Designing a nanobody against a glyoxalase-like domain protein

This site asks a binder to cover hydrophobic side chains that lie among charged residues and exposed loop backbone. Burying the first is favorable, but polar groups that lose their water need new partners. The target is a glyoxalase-like domain protein from Alphaproteobacteria, possibly a single domain of it, and the binder is a nanobody, numbered sequentially along its chain. All structures here are computed, and every verdict comes from prediction rather than from a measured affinity.

Target sequence: MTFAPQHPVVWTEIPVTDLAAGRRFYESVFQWAMAPQSGPPNDFVFFTPPSADEGIGGHIYPGTPAQDGGPTIHLQVPGTLEDAVDRVWNAGGKVLDMPPVTIPAGRFVYALDPDGNSIGLFEPKQGG

Starting nanobody: QVQLVESGGGVVQAGGSLRLSCAASGSTSSINVMAWYRQAPGNVRRLVAAILTIFGIANYEDSVRGRFTISRDNAENTVSLQMNSLKPEDTAIYYCNVGILDRKTATAYRSWGQGTQVTVSS

In silico complex, binder last:
Amino acid sequence: MTFAPQHPVVWTEIPVTDLAAGRRFYESVFQWAMAPQSGPPNDFVFFTPPSADEGIGGHIYPGTPAQDGGPTIHLQVPGTLEDAVDRVWNAGGKVLDMPPVTIPAGRFVYALDPDGNSIGLFEPKQGG
Amino acid sequence: QVQLVESGGGVVQAGGSLRLSCAASGSTSSINVMAWYRQAPGNVRRLVAAILTIFGIANYEDSVRGRFTISRDNAENTVSLQMNSLKPEDTAIYYCNVGILDRKTATAYRSWGQGTQVTVSS
């Protein structure tokens, strides 16, 4: 017997060392409208889909990213992949210097946020 | 901290084959992509083929697709380029390259080999 959920990933949590700086990075690169939330044990900043039925969200929180391994989170970018790459460099991240990887669903490159969290910059295929 | 050692270059007649090999040593755990580039006289260095270390997805320059095959031995941190049906325009210095994303230092960079000459005579 197998379990096949429509969305195996339902939320993501991204540790950042400085919450304000992390918010600036993710808003600049992904153009999210992030929403801060105060509360114990800590503050965090949310990114959510336009409605609960249209997608999957997450938040950044104060923490120490994994420094040897850990997951890679692939995140959809607005516009072209090339423009998103420029926004990463301008916002203090790093991008793996290679041609984009093409798959049936779109194109992507690997990158790091300023704290070293591994992310993918994903441009969906148009009309796919 | 990644050192690359290339081998397998040489002189070959058109239509022949060569196999290039590149062994990576040192801090190899942060290597995300292994690649071959080439530089013909008077030209810029251009990508020939690249392979992702985890997914194993390979990309090729259009002019070599179907003739060249990039492969990787994960256990040995070795990337190879099998070059078949060689043409005089394949003459170039071939460079091994690795792309590194280092999560600990939040840095990204490339490391390059010294290059190996491939000469295809007509």

In the starting model, the binder's CDR1 lies against target Leu96 and Met98, and its CDR2 against target Met98, Val101 and Phe108. In CDR3, Leu101 rests on a hydrophobic patch, Arg103 hydrogen-bonds to the backbone of target Gly69, Gly70 and Pro71, and Arg110 forms a salt bridge with target Asp97. Mutations are always in the binder. Each design is made from and compared with the reference, the best design so far.

Against the target, Leu101 to Met with Ala108 to Ile makes for a better predicted binder. Met101 keeps the leucine's contacts with target Leu96, Tyr110, Ala111 and Leu112. Ala108 only grazes target Lys94 and Val95, whereas Ile108 packs against both and reaches Leu96 and Leu112, although binder Arg110 loses its hold on target Asp97. Fuller hydrophobic cover is a plausible reason for the gain, but neither mutation is tested alone. Both are carried forward.

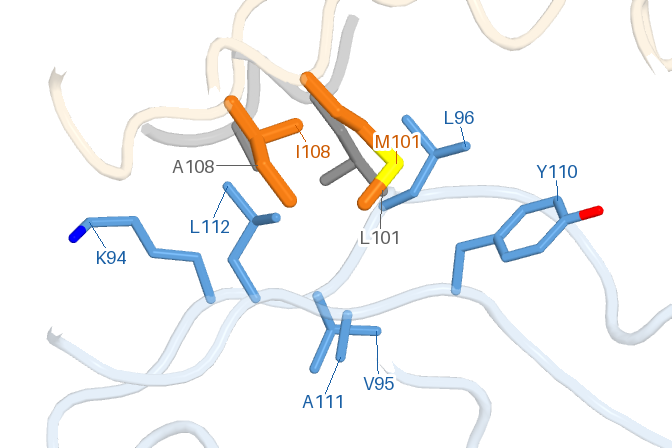
Leu101 to Met and Ala108 to Ile near target Lys94, Leu96, Tyr110 and Leu112, with old side chains in gray, new ones in orange and target residues in blue. These views use one predicted model apiece and draw its polar contacts as dashes; the discussion ignores those that don't recur across predictions.

Following Ala106 to Phe, the target is expected to be bound far worse than by the reference. Ala106, in CDR3, makes a backbone hydrogen bond to target Lys94; with phenylalanine, the complex can no longer be modelled with confidence. The ring may be too bulky for this spot, and it is not kept.

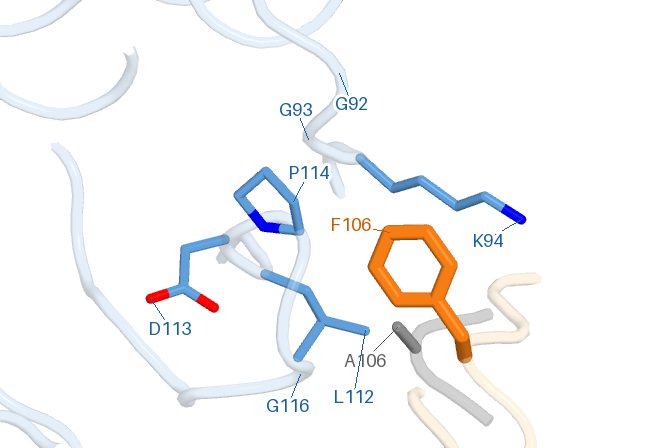
Ala106 to Phe near target Lys94, Leu112, Asp113 and Pro114.

With Ser29 to Gly, the binder is predicted to bind the target much as before. Neither residue at this CDR1 position makes lasting contact with the target, so removing the side chain presumably costs the interface little. The reference keeps its serine.

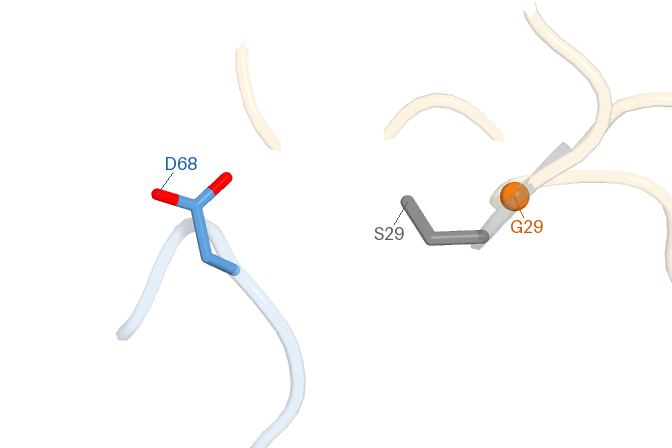
Ser29 to Gly, shown with target Asp68.

Gly99 to Gln, in CDR3, gives a better binder in the prediction. Glycine hardly reaches target Leu96, while glutamine lies against Leu96 and Asp97 and hydrogen-bonds to the Asp97 backbone. Its methylenes and polar tip seem to suit this mixed surface. Nearby, binder Asn32, Asn59 and Arg110 gain contact with target Leu96, Pro99 and Asp97 respectively, while binder Leu52, Phe55 and Ile108 give up some packing. This design becomes the reference.

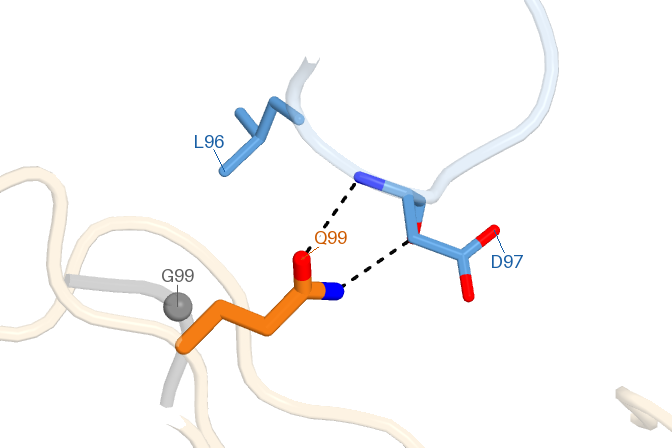
Gly99 to Gln beside target Leu96 and Asp97.

After Lys104 to Arg and Arg110 to His, both in CDR3, the target should be bound about as well as by the reference, according to the model. Arg104 keeps the lysine's contact with target Gln67 and adds a salt bridge to Asp68. The shorter His110 loses the salt bridge to target Asp97 and only brushes it. The two effects could cancel, or both could be small. Neither mutation is kept.

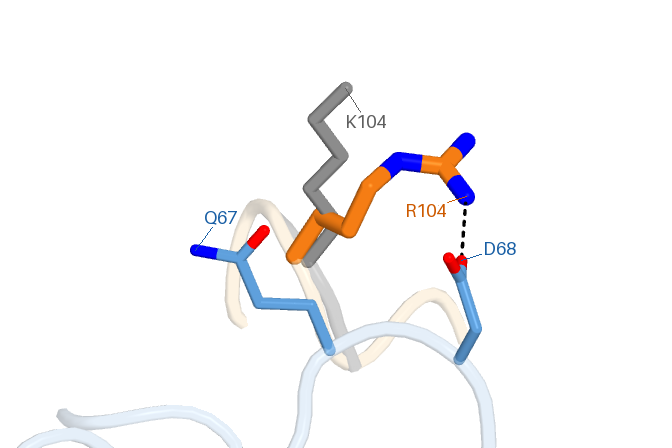
Lys104 to Arg beside target Gln67 and Asp68.

Carrying Phe55 to Tyr and Lys104 to Arg, the binder is expected to bind as readily as before. In CDR2, Phe55 skims target Phe108 and Tyr110, and Tyr55 skims only the latter. Arg104 again pairs with target Asp68, this time with binder Arg110 retained, so the new salt bridge appears to be worth little. The reference stands.

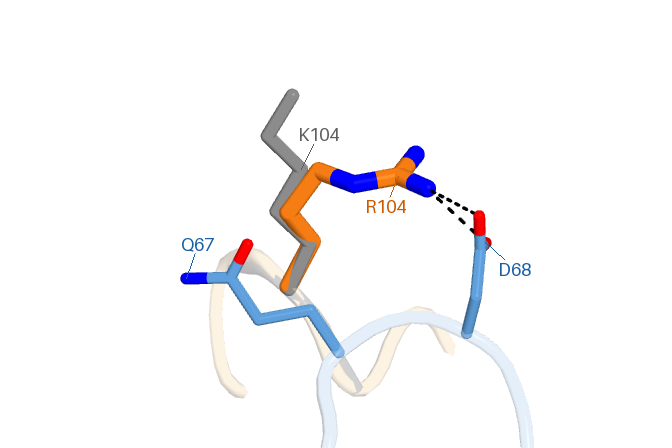
Lys104 to Arg with target Gln67 and Asp68.

Gln99 to Tyr with Ile108 to Leu makes for a far worse predicted binder. The original residues together cover target Lys94 through Asp97, and without them no reliable binding arrangement emerges. A rigid ring at 99 or altered branching at 108 could spoil the fit, but the two cannot be separated. Both are dropped.

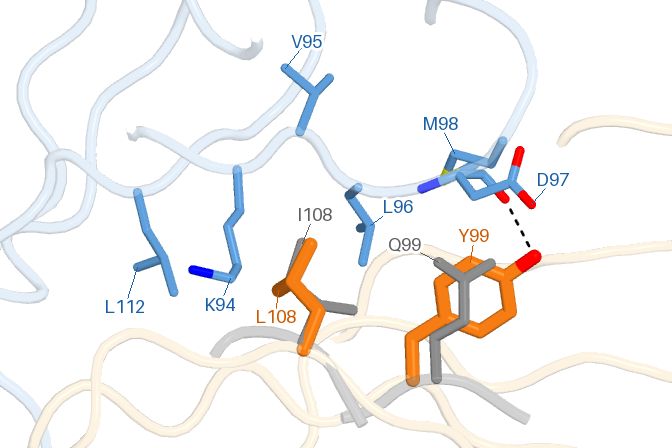
Ile108 to Leu and Gln99 to Tyr along target Lys94 through Met98 and Leu112.

Following Leu52 to Val and Ala106 to Pro, modelled binding is worse than for the reference. Val52, in CDR2, preserves the leucine's contacts with target Met98 and Tyr110. Ala106 lightly touches target Lys94 and the stretch from Leu112 to Gly116, whereas proline presses on Gly116. Binder Arg103 also loses its packing on target Gly70 and its hydrogen bond to the Pro71 backbone. Proline may reshape CDR3, though the valine could share the blame. Neither is retained.

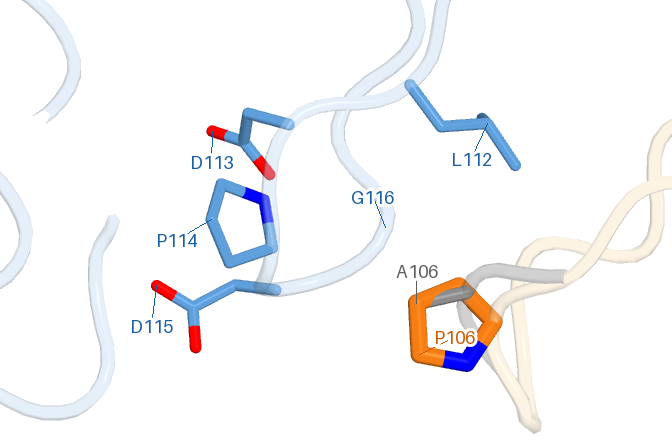
Ala106 to Pro beside target Leu112 through Gly116.

With Phe55 to Tyr alone, the binder is predicted to engage the target as before. The added hydroxyl turns a glancing contact with target Tyr110 into a hydrogen bond. That bond may merely replace one to water, and the reference keeps its phenylalanine.

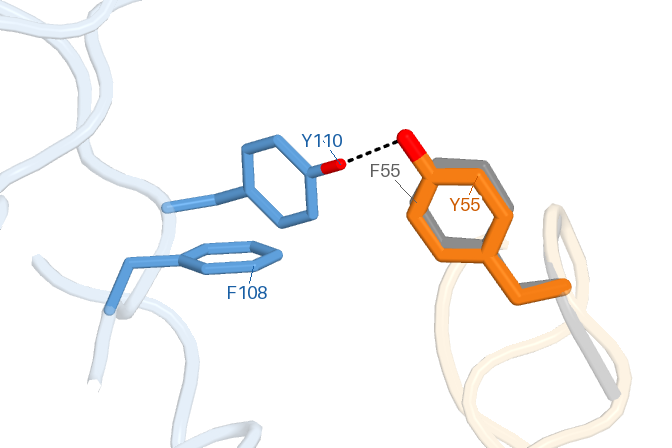
Phe55 to Tyr near target Phe108 and Tyr110.

Phe55 to Tyr with Gly56 to Asp yields an essentially unchanged binder in the prediction. Tyr55 again hydrogen-bonds to target Tyr110, while its CDR2 neighbor at 56 has no persistent target contact as either glycine or aspartate. The acid seems tolerated but adds nothing evident, and the pair is set aside.

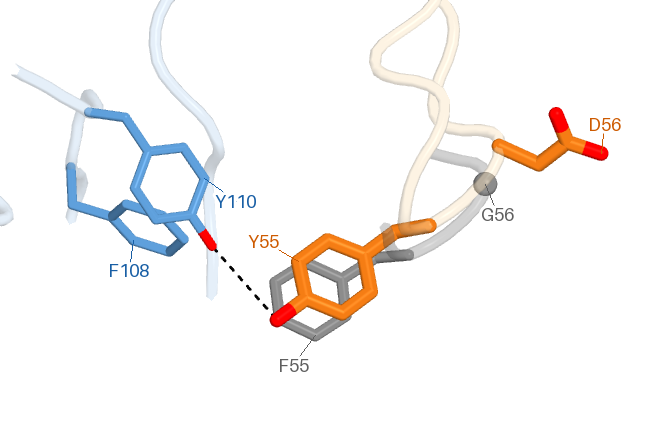
Phe55 to Tyr and Gly56 to Asp, with target Phe108 and Tyr110.

After Lys104 to Arg alone, the target is expected to be bound as well as by the reference. Arginine lies against target Gln67 just as lysine does, and here the salt bridge to Asp68 does not appear. The two long, basic side chains look interchangeable, and lysine stays.

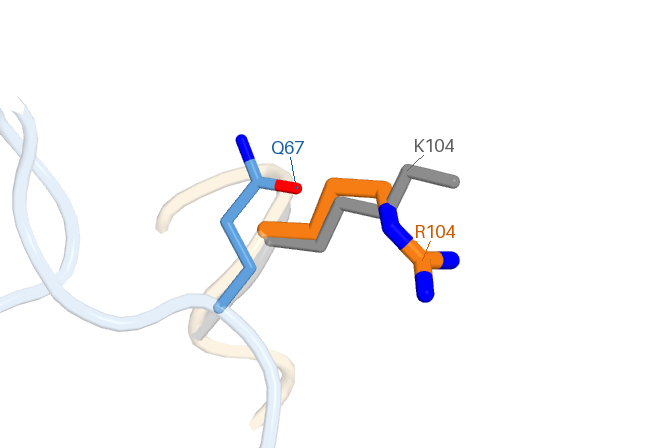
Lys104 to Arg against target Gln67.

Given Asn32 to Asp and Lys104 to Arg, the binder shows about the same predicted binding. In CDR1, Asp32 rests on target Leu96 as the similarly shaped asparagine does, and Arg104 stays on target Gln67. Binder Arg103 loses a hydrogen bond to the backbone of target Gly116 at no apparent cost. The reference is unchanged.

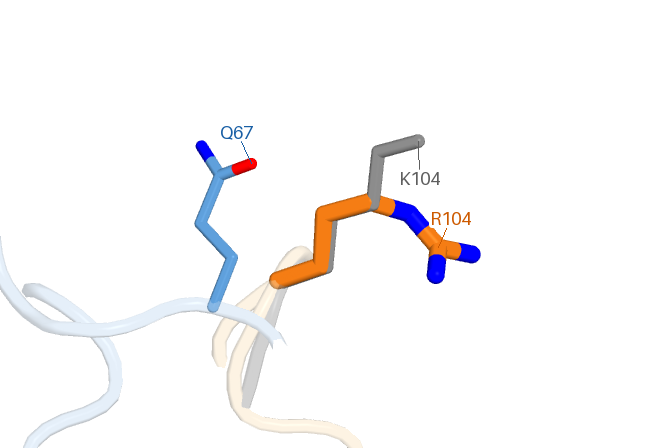
Lys104 to Arg next to target Gln67.

Against the target, Ala106 to Lys with Arg110 to Pro makes for a far worse modelled binder. Lys106 packs on target Asp115 and Gly116, which alanine only grazes, but forms no salt bridge. Pro110 has no stable contact, so the pairing with target Asp97 disappears. Binder Gln99 and Arg103 also lose hydrogen bonds to the backbone of target Asp97 and Gly70, respectively. Since the design with His110 holds up without the salt bridge, a wider disturbance of CDR3 by either mutation is the likelier cause. Both are discarded.

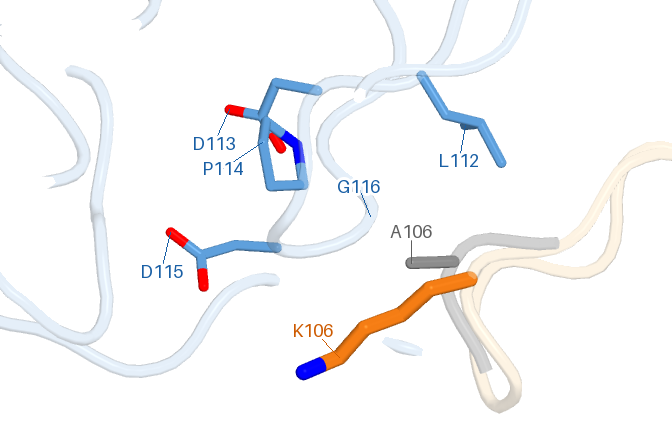
Ala106 to Lys beside target Leu112 through Gly116.

Following Phe55 to Tyr and Thr107 to Asp, computed binding is on a par with the reference. Tyr55 only brushes target Tyr110. In CDR3, Asp107 touches target Lys94 and Leu112 as lightly as threonine does, and its charge forms no salt bridge with the lysine. Neither mutation goes forward.

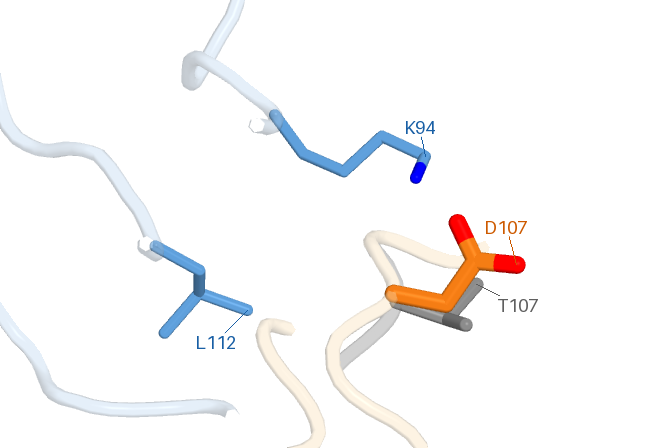
Thr107 to Asp near target Lys94 and Leu112.

With Asn32 to Asp alone, the binder is expected to bind much as it did. Contact with target Leu96 loosens, and binder Arg103 trades its hydrogen bond to the target Gly116 backbone for one to Ser118. These shifts appear to matter little, and asparagine remains.

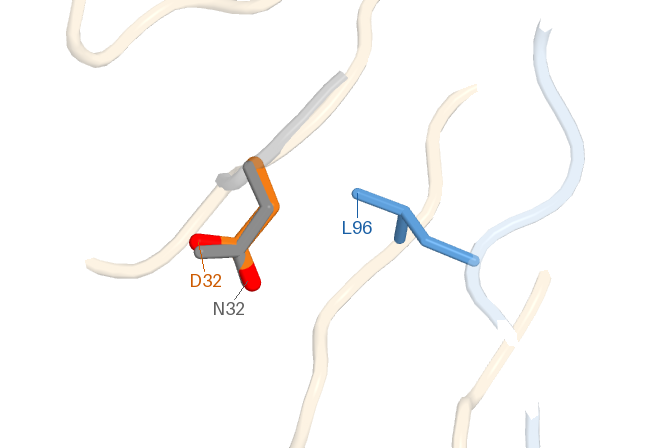
Asn32 to Asp beside target Leu96.

Gly56 to Asp with Gln99 to Lys produces a better predicted binder. Position 56 still makes no regular contact. Lys99 keeps the packing on target Leu96 and Asp97 but gives up glutamine's backbone hydrogen bond, and binder Arg110 no longer packs on Asp97. The contacts alone do not explain the gain. Asp56 made no difference alongside Tyr55, which points tentatively to the lysine, perhaps through attraction to Asp97, although no salt bridge between them is seen. Both mutations enter the reference.

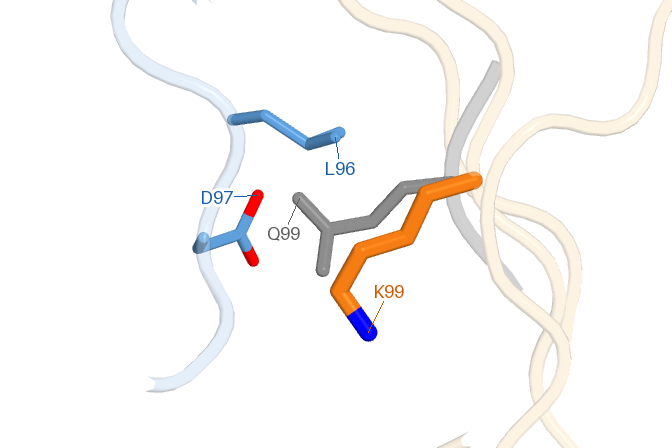
Gln99 to Lys beside target Leu96 and Asp97.

After Ala50 to Glu and Ala106 to Gly, the target is predicted to be bound far worse than by the reference. Ala50, in CDR2, has no consistent target contact, and Ala106 has only light ones around target Lys94 and Leu112 through Gly116. The mutant cannot be placed on the target with any confidence. Glycine might loosen CDR3, or glutamate might put a charge where there is little room, and neither is kept.

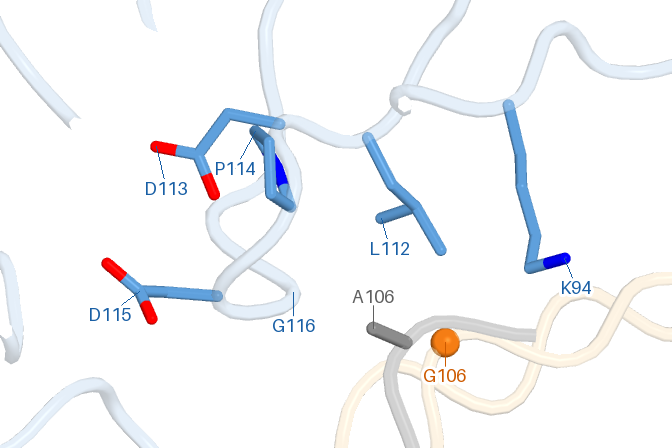
Ala106 to Gly near target Lys94 and Leu112 through Gly116.

The best design overall differs from the start by Gly56 to Asp, Gly99 to Lys, Leu101 to Met and Ala108 to Ile. It is predicted to bind far better than the starting nanobody, and its interface is modelled with confidence.

Final nanobody: QVQLVESGGGVVQAGGSLRLSCAASGSTSSINVMAWYRQAPGNVRRLVAAILTIFDIANYEDSVRGRFTISRDNAENTVSLQMNSLKPEDTAIYYCNVKIMDRKTATIYRSWGQGTQVTVSS

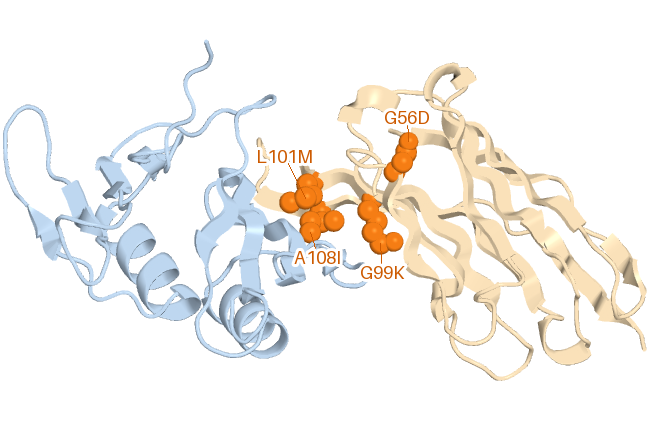
The whole final complex, with the target in pale blue, the binder in pale orange and the side chains that differ from the start as orange spheres.

The predictions favor a binder that covers the target's surface around Leu96. Binder Met101 and Ile108, favored as a pair, supply hydrophobic bulk over target Val95, Leu96, Tyr110 and Leu112. Position 99 does best with a long, flexible side chain with a polar or positive tip, laid along target Leu96 and Asp97. Binder Val33, Leu47, Leu52 and Ile57 extend the nonpolar cover to target Met98, Pro99 and Val101. Binder Arg103, never mutated here, holds the backbone of target Gly69 through Pro71, and Arg110 pairs with target Asp97, though that salt bridge may be dispensable.

The predictions also favor leaving alanine at binder position 106. Every design that replaces it fares worse, whether the substitute is larger or smaller, though only phenylalanine is tested alone. Tyr99 with Leu108 is best avoided, and Glu50, Val52 and Pro110 remain suspect because each appears only alongside a change at 106. The substitutions tried at binder positions 29, 32, 55, 104 and 107 offer no predicted gain, even when they add a hydrogen bond or a salt bridge.